Researcher: The target is a bacterial prevent-host-death protein, with this sequence: MAKAKAEALELIKKLPDDVSTSAIMEELFFKQQVEKGLQDVAEGRVLTHAELKERMARWRKSAGR

The starting design is an 83-residue minibinder: SSFFDILSEEGRVIVITAIIMNILMVLTEIKADVKKHGRASKDDRKLLNLIIKILEKARGYTIDEELKDSIDEFIDMAGILLQ

The two are predicted to dock like this:
Amino acid sequence: MAKAKAEALELIKKLPDDVSTSAIMEELFFKQQVEKGLQDVAEGRVLTHAELKERMARWRKSAGR
Amino acid sequence: SSFFDILSEEGRVIVITAIIMNILMVLTEIKADVKKHGRASKDDRKLLNLIIKILEKARGYTIDEELKDSIDEFIDMAGILLQ
Repeated sequence: MAKAKAEALELIKKLPDDVSTSAIMEELFFKQQVEKGLQDVAEGRVLTHAELKERMARWRKSAGR
Repeated sequence: SSFFDILSEEGRVIVITAIIMNILMVLTEIKADVKKHGRASKDDRKLLNLIIKILEKARGYTIDEELKDSIDEFIDMAGILLQ
């Protein structure tokens, strides 16, 4: 909790002074996705590109599209 | 500068692949909502637009053509759900 606040503040400080609120939100969301991805890698939850493509194909089929 | 600036290309591919794997889970959940309700909710649409922005940003951090092609497919998948 305190770590997340400190990291968010540090990220915002590095952004240009004229950054929009929307752009700040996008940067924080991207940071969150990076952190989730790093955790998945650390815990061994990784896919090869071939496995990813297979799941993408299943996703398209499951929609009936 | 971003976290990706200190990563090798191999490291970037690994992290980006993990990001888009998580995005696939989110797209799957939104797809279920669209199937149930006929269209994406306001909140789903906001999230889909953010996902597209994230995918475009991640695409800019790699030179791996297969990964970039996969990212482009995810953008298309998000676009399908926005229709």

Where does it sit?

Modeller: Its three helices cover a mostly helical site, from target F29 and F30, past V34 and L38, to L52, M56 and W59. All structures and binding effects here are computed, not measured, and may be mistaken.

Researcher: What does F3W+N22Y do? Binder F3, in the opening loop, touches target V34 and L38, while N22 in helix 1 grazes target Q33 and K36.

Modeller: The predicted effect is strongly negative. W3 adds target E35, and Y22 only brushes target Q33. The larger rings may fit poorly, but the contacts don't explain the loss.

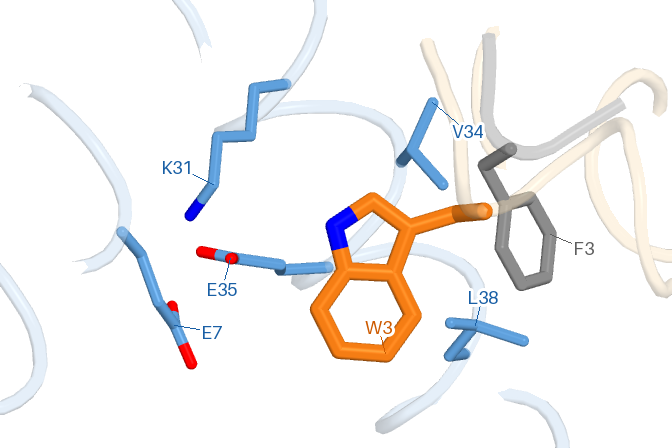
F3W near target V34, E35 and L38, with the old side chain gray, the new one orange and target residues blue. Throughout, dashed lines are the polar contacts of just the one model drawn; the text goes by what most predictions agree on, which may be fewer bonds.

Researcher: And L27Y+K53H+F74Y, one per helix? The old residues touch target W59, E26, and L52 with M56, respectively.

Modeller: The modelled interaction gets much weaker. H53 hydrogen-bonds to target E26, but Y74 loses target L52, and binder T28 loses its hydrogen bond to target W59. The tyrosines may disturb hydrophobic packing.

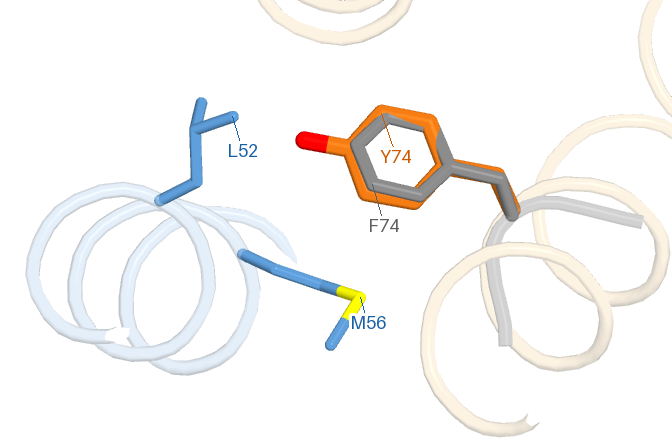
F74Y beside target L52 and M56.

Researcher: What about A18K? This helix 1 alanine lies against target G37.

Modeller: Predicted affinity falls, although K18 forms a salt bridge with target D40. Fitting a long side chain here may cost more than the charge pair returns.

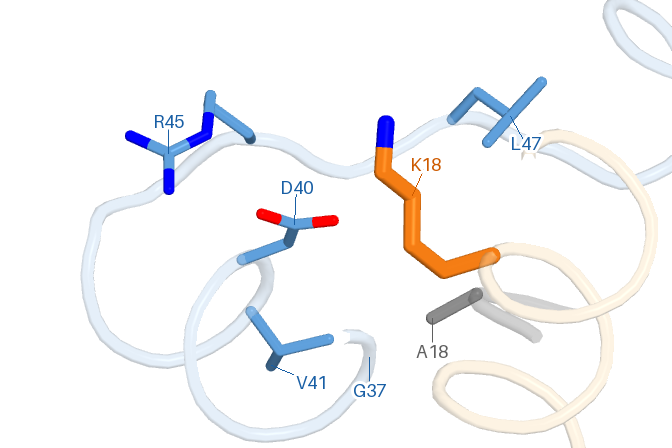
A18K among target G37, D40 and R45.

Researcher: In helix 3, E66 touches target H49 and hydrogen-bonds to it through the backbone. How does E66Y fare?

Modeller: Predicted affinity is essentially unchanged. Y66 touches target H49 without that bond, while binder E73 gains a salt bridge to target R60, possibly compensating.

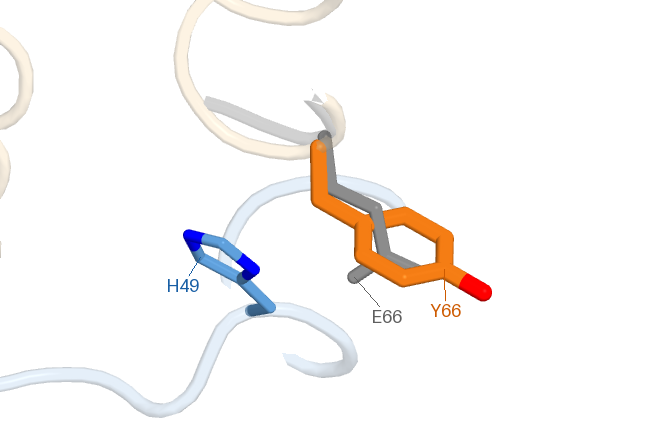
E66Y next to target H49.

Researcher: And K53H alone, where the helix 2 lysine rests against target E26?

Modeller: It is predicted to diminish binding. H53 still touches target E26, but histidine is mostly uncharged and probably complements that acidic residue less well.

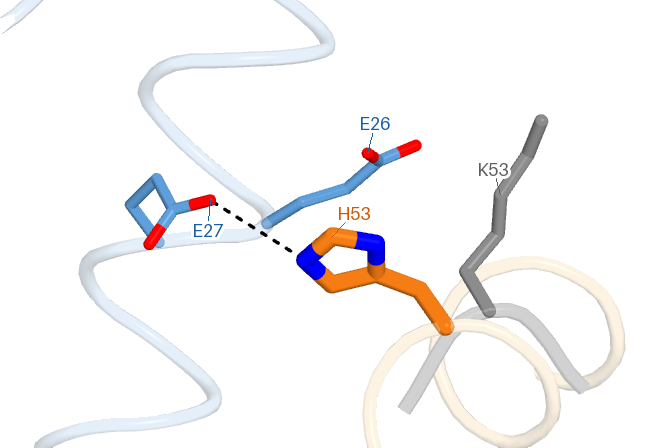
K53H with target E26 and E27.

Researcher: What happens with K31L? In helix 1, K31 lies against target W59 and hydrogen-bonds to its backbone and to target S62.

Modeller: This design is predicted to bind more tightly and becomes the best design so far. L31 contacts target W59, S62 and A63, while binder L27 and K35 gain hydrogen bonds to target W59 and S62, respectively. Binder T28 and E66 lose theirs, but a nonpolar neighbour for the tryptophan seems to outweigh that.

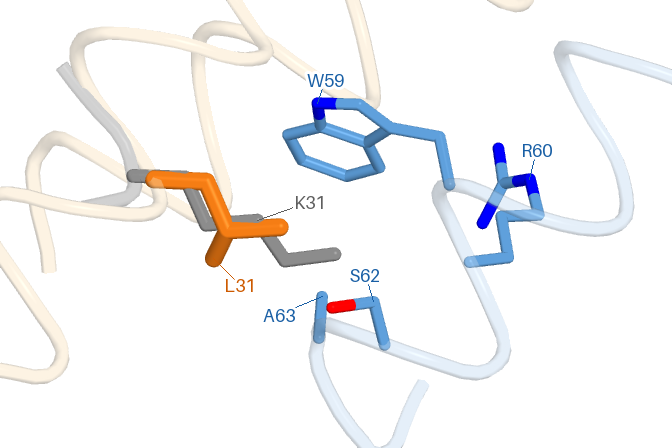
K31L beside target W59, S62 and A63.

Researcher: Keeping K31L, what of K35N+L50W+A58G? Binder K35 hydrogen-bonds to target S62; in helix 2, L50 touches target E26 and F29, and A58 grazes target F30.

Modeller: The modelled interaction gets weaker. W50 adds target M25, but N35 loses the bonds to target S62. That loss could be responsible, as could glycine loosening the helix.

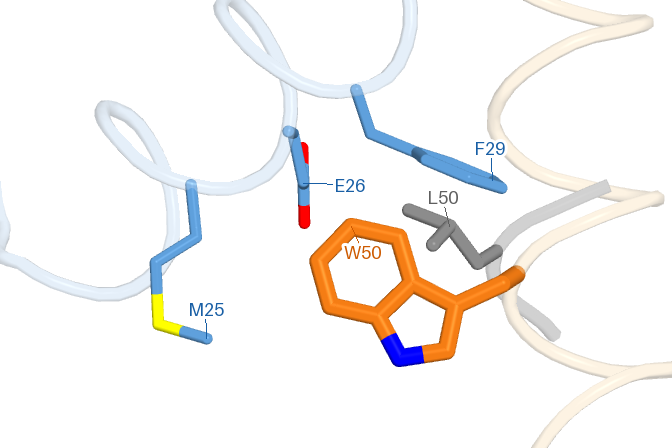
L50W near target M25, E26 and F29.

Researcher: And K57N+A58Y? In helix 2, K57 forms a salt bridge with target E27 and touches target F30, which binder A58 just reaches.

Modeller: Predicted affinity falls sharply. The salt bridge disappears, and Y58 meets target F30 while binder Y61 loses it. Both the missing charge and the displaced ring may matter.

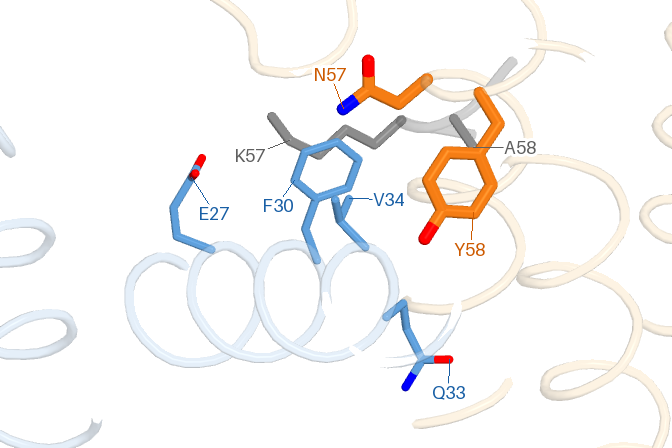
K57N+A58Y with target E27 and F30.

Researcher: Suppose it is N22L+K57N instead? In the best design so far, binder N22 hydrogen-bonds to target Q33.

Modeller: This is predicted to bind far more weakly. L22 trades that bond for contact with target K36, and the bridge to target E27 goes again, as does binder Y61's contact. K57N is the shared suspect, though no design isolates it.

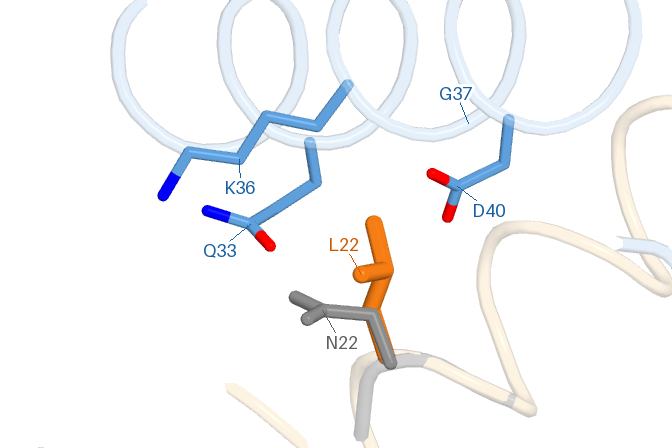
N22L among target Q33, K36 and D40.

Researcher: What does A58I+S70P+D76M do? Binder A58 skims target F30; in helix 3, S70 lightly touches target H49, K53 and M56, and D76 pairs with target R60.

Modeller: It is predicted to diminish binding greatly. I58 meets target F30 and P70 meets target M56, but M76 has no lasting partner. Proline probably distorts the helix, compounding the lost salt bridge.

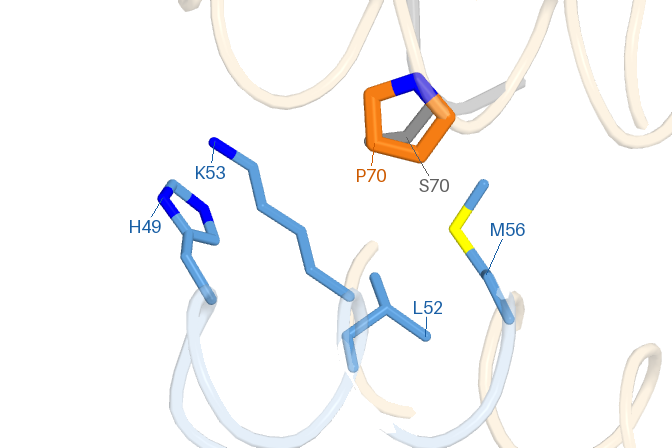
S70P near target H49, K53 and M56.

Researcher: How about L24V+M77V+L81V? These residues in helices 1 and 3 all contact target W59, and L24 also reaches target R55.

Modeller: The modelled interaction gets far weaker. V24 loses target R55 and V81 leaves target W59, though V77 keeps it. Short, branched valines probably enclose the tryptophan poorly, and they are less suited to helices.

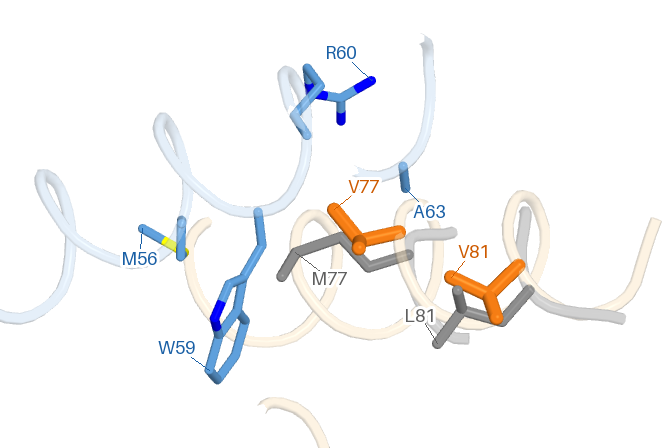
M77V+L81V around target W59, R60 and A63.

Researcher: And F4L+M21L+L50R? Loop residue F4 touches target F30 and V34, M21 in helix 1 touches target V46 and L47, and L50 touches target E26 and F29.

Modeller: The predicted effect is about neutral. L4 keeps the same partners, L21 retains target L47, and R50 retains target F29. That may preserve enough packing, or opposing effects may cancel.

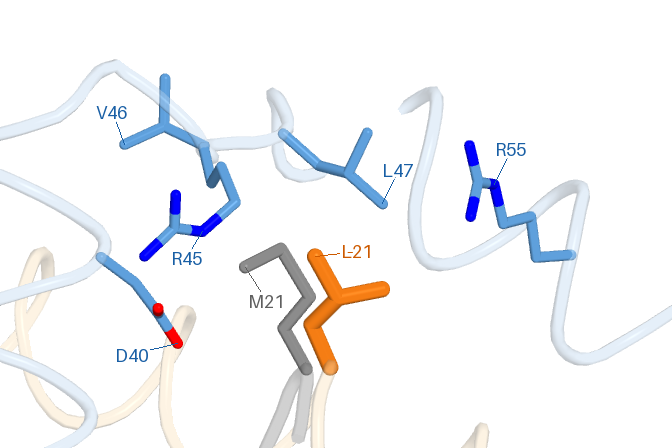
M21L beside target V46 and L47.

Researcher: What does A18K do with K31L present? The alanine still faces target G37.

Modeller: The design is predicted to bind more weakly. K18 reaches target D40 and R45 without a salt bridge, and binder E73 loses its bridge to target K53. The lysine may shift how the helices sit.

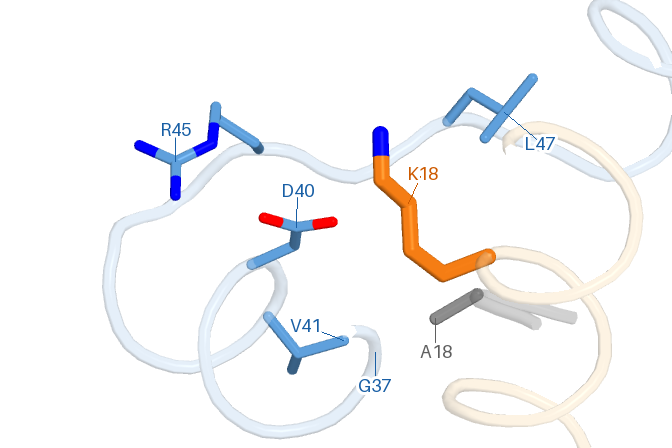
A18K with target G37, D40 and R45.

Researcher: Consider I19Y+L27V+I54M. In helix 1, I19 touches target Q33 and V34, and L27 touches target W59; in helix 2, I54 meets target F29 and F30.

Modeller: Predicted affinity falls steeply. Y19 exchanges target V34 for F30, V27 loses the backbone hydrogen bond to target W59, and M54 adds target E26. Crowding around target F30 is one possible cause.

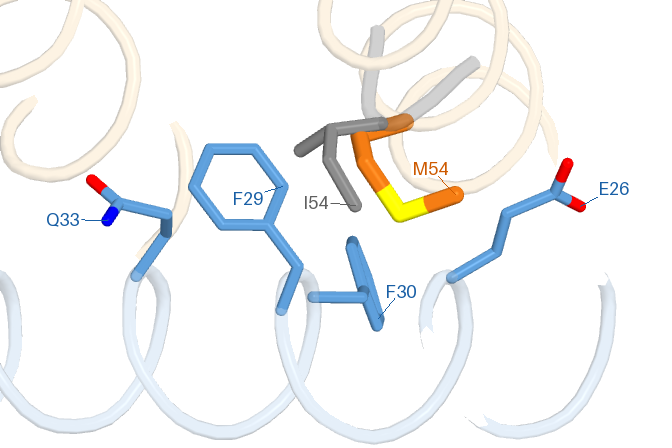
I54M near target E26, F29 and F30.

Researcher: And A18L, at that alanine opposite target G37?

Modeller: The predicted effect is large and negative. L18 contacts target V41 and V46, which binder I14 and M21 respectively lose. The leucine appears to displace its neighbours' packing.

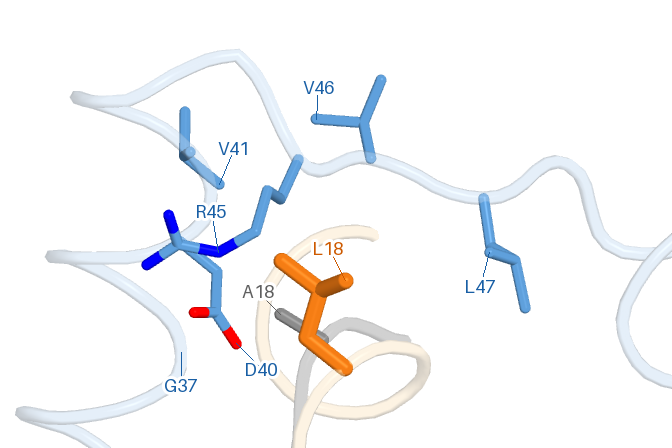
A18L among target G37, V41 and V46.

Researcher: What about F4L+I20M? Binder F4 lies against target F30 and V34, and I20 in helix 1 against target L52.

Modeller: The modelled interaction gets stronger, making this the best design so far. Both new residues keep the old partners, while binder L67 and S70 settle against target H49 in place of binder E66. Flexible methionine may ease the fit, but neither replacement is isolated.

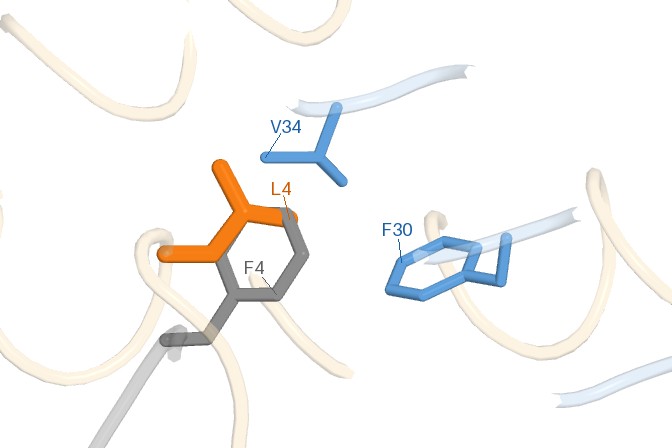
F4L beside target F30 and V34.

Researcher: Carrying those forward, what of L27K+L50D+E66F? Binder L27 contacts target W59, L50 contacts target E26 and F29, and E66 now only brushes target H49.

Modeller: That is predicted to bind much more weakly. K27 loses the backbone bond to target W59, D50 loses target E26, and F66 remains marginal. Aspartate may be repelled by that glutamate, and lysine may suit the nonpolar cluster poorly.

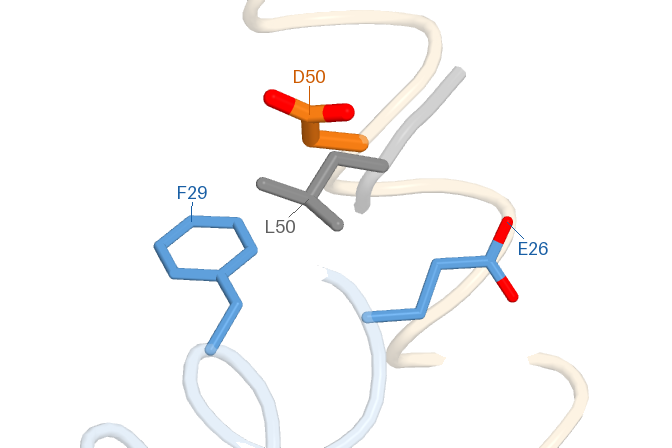
L50D with target E26 and F29.

Researcher: And V15Y+Q83Y? V15 in helix 1 touches target L38, and the binder's terminal Q83 hydrogen-bonds to target R65.

Modeller: The pair is predicted to diminish binding substantially. Y15 spreads over target G37, L38 and V41, while Y83 makes no persistent contact. Crowding or the lost hydrogen bond could account for it.

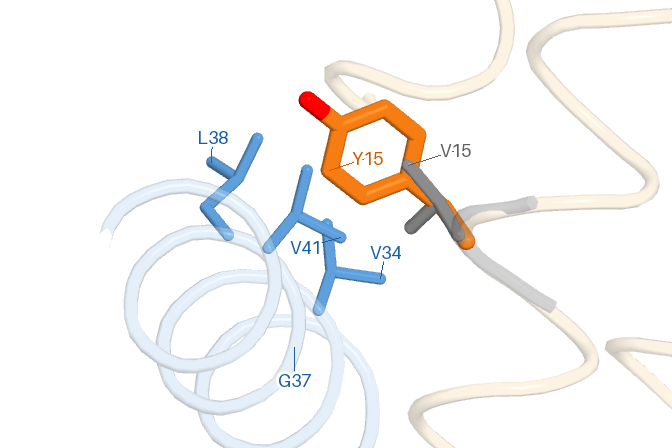
V15Y near target G37, L38 and V41.

Researcher: What does F3P+A18K+I54A do? Binder F3 now touches target E35 and L38, A18 faces target G37, and I54 meets target F29 and F30.

Modeller: Predicted affinity rises, and these replacements are kept. P3 contacts target V34 and L38, K18 reaches target D40, V41 and R45, and A54 retains only target F29. A18K alone is unfavourable in earlier backgrounds, so the smaller residues may let the binder settle and accommodate it, though credit cannot be assigned individually.

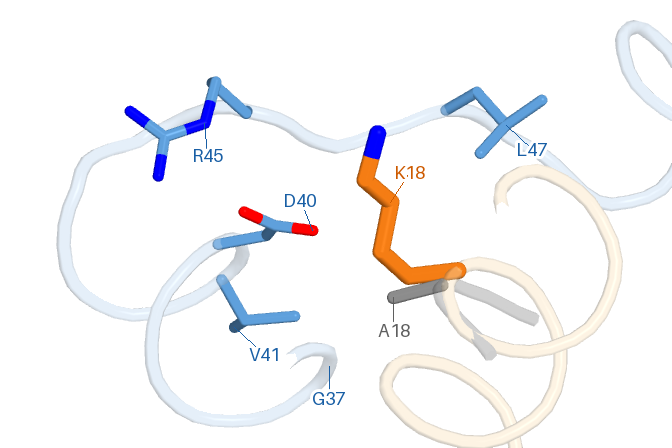
A18K beside target D40, V41 and R45.

Researcher: Which design is best overall?

Modeller: The one carrying F3P+F4L+A18K+I20M+K31L+I54A, which has a confidently modelled interface and is predicted to bind far more tightly than the start: SSPLDILSEEGRVIVITKIMMNILMVLTEILADVKKHGRASKDDRKLLNLIIKALEKARGYTIDEELKDSIDEFIDMAGILLQ

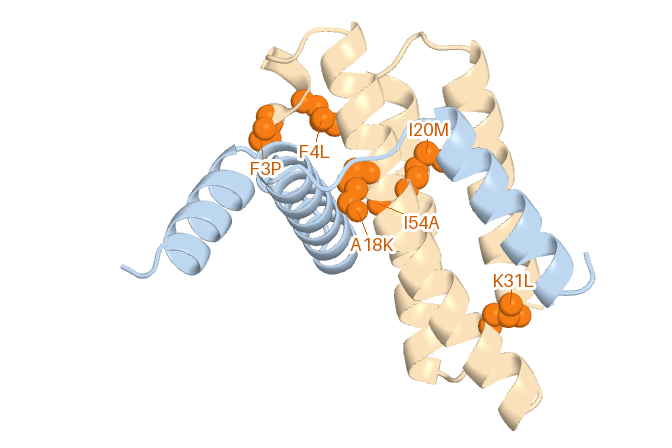
The whole final complex, with the target pale blue, the binder pale orange and side chains that differ from the start as orange spheres.

Researcher: So what does this target want from a binder?

Modeller: The predictions favor long nonpolar side chains around target W59, supplied by binder L24, L27, L31, M77 and L81. Leucine at 31 has the clearest support, because it helps as a lone replacement. Binder M20, M21 and F74 extend that hydrophobic surface across target L47, L52 and M56.

At the other end, binder L47, L50, A54 and Y61 cover the rings of target F29 and F30, while binder P3, L4, V15 and I19 cover target V34 and L38. Lysines at binder 53 and 57 are favored opposite the acidic target E26 and E27, and binder K35 supplies hydrogen bonding to target S62.

The predictions disfavor leucine at binder 18, and lysine there comes out ahead only alongside other replacements. With less certainty, since they come from combined replacements, they argue against valines around target W59, proline within helix 3, aspartate near target E26, and tyrosines at binder 15, 19, 27 or 74. Larger side chains often reach more of the target while predicted affinity falls, so fit appears to matter more than reach.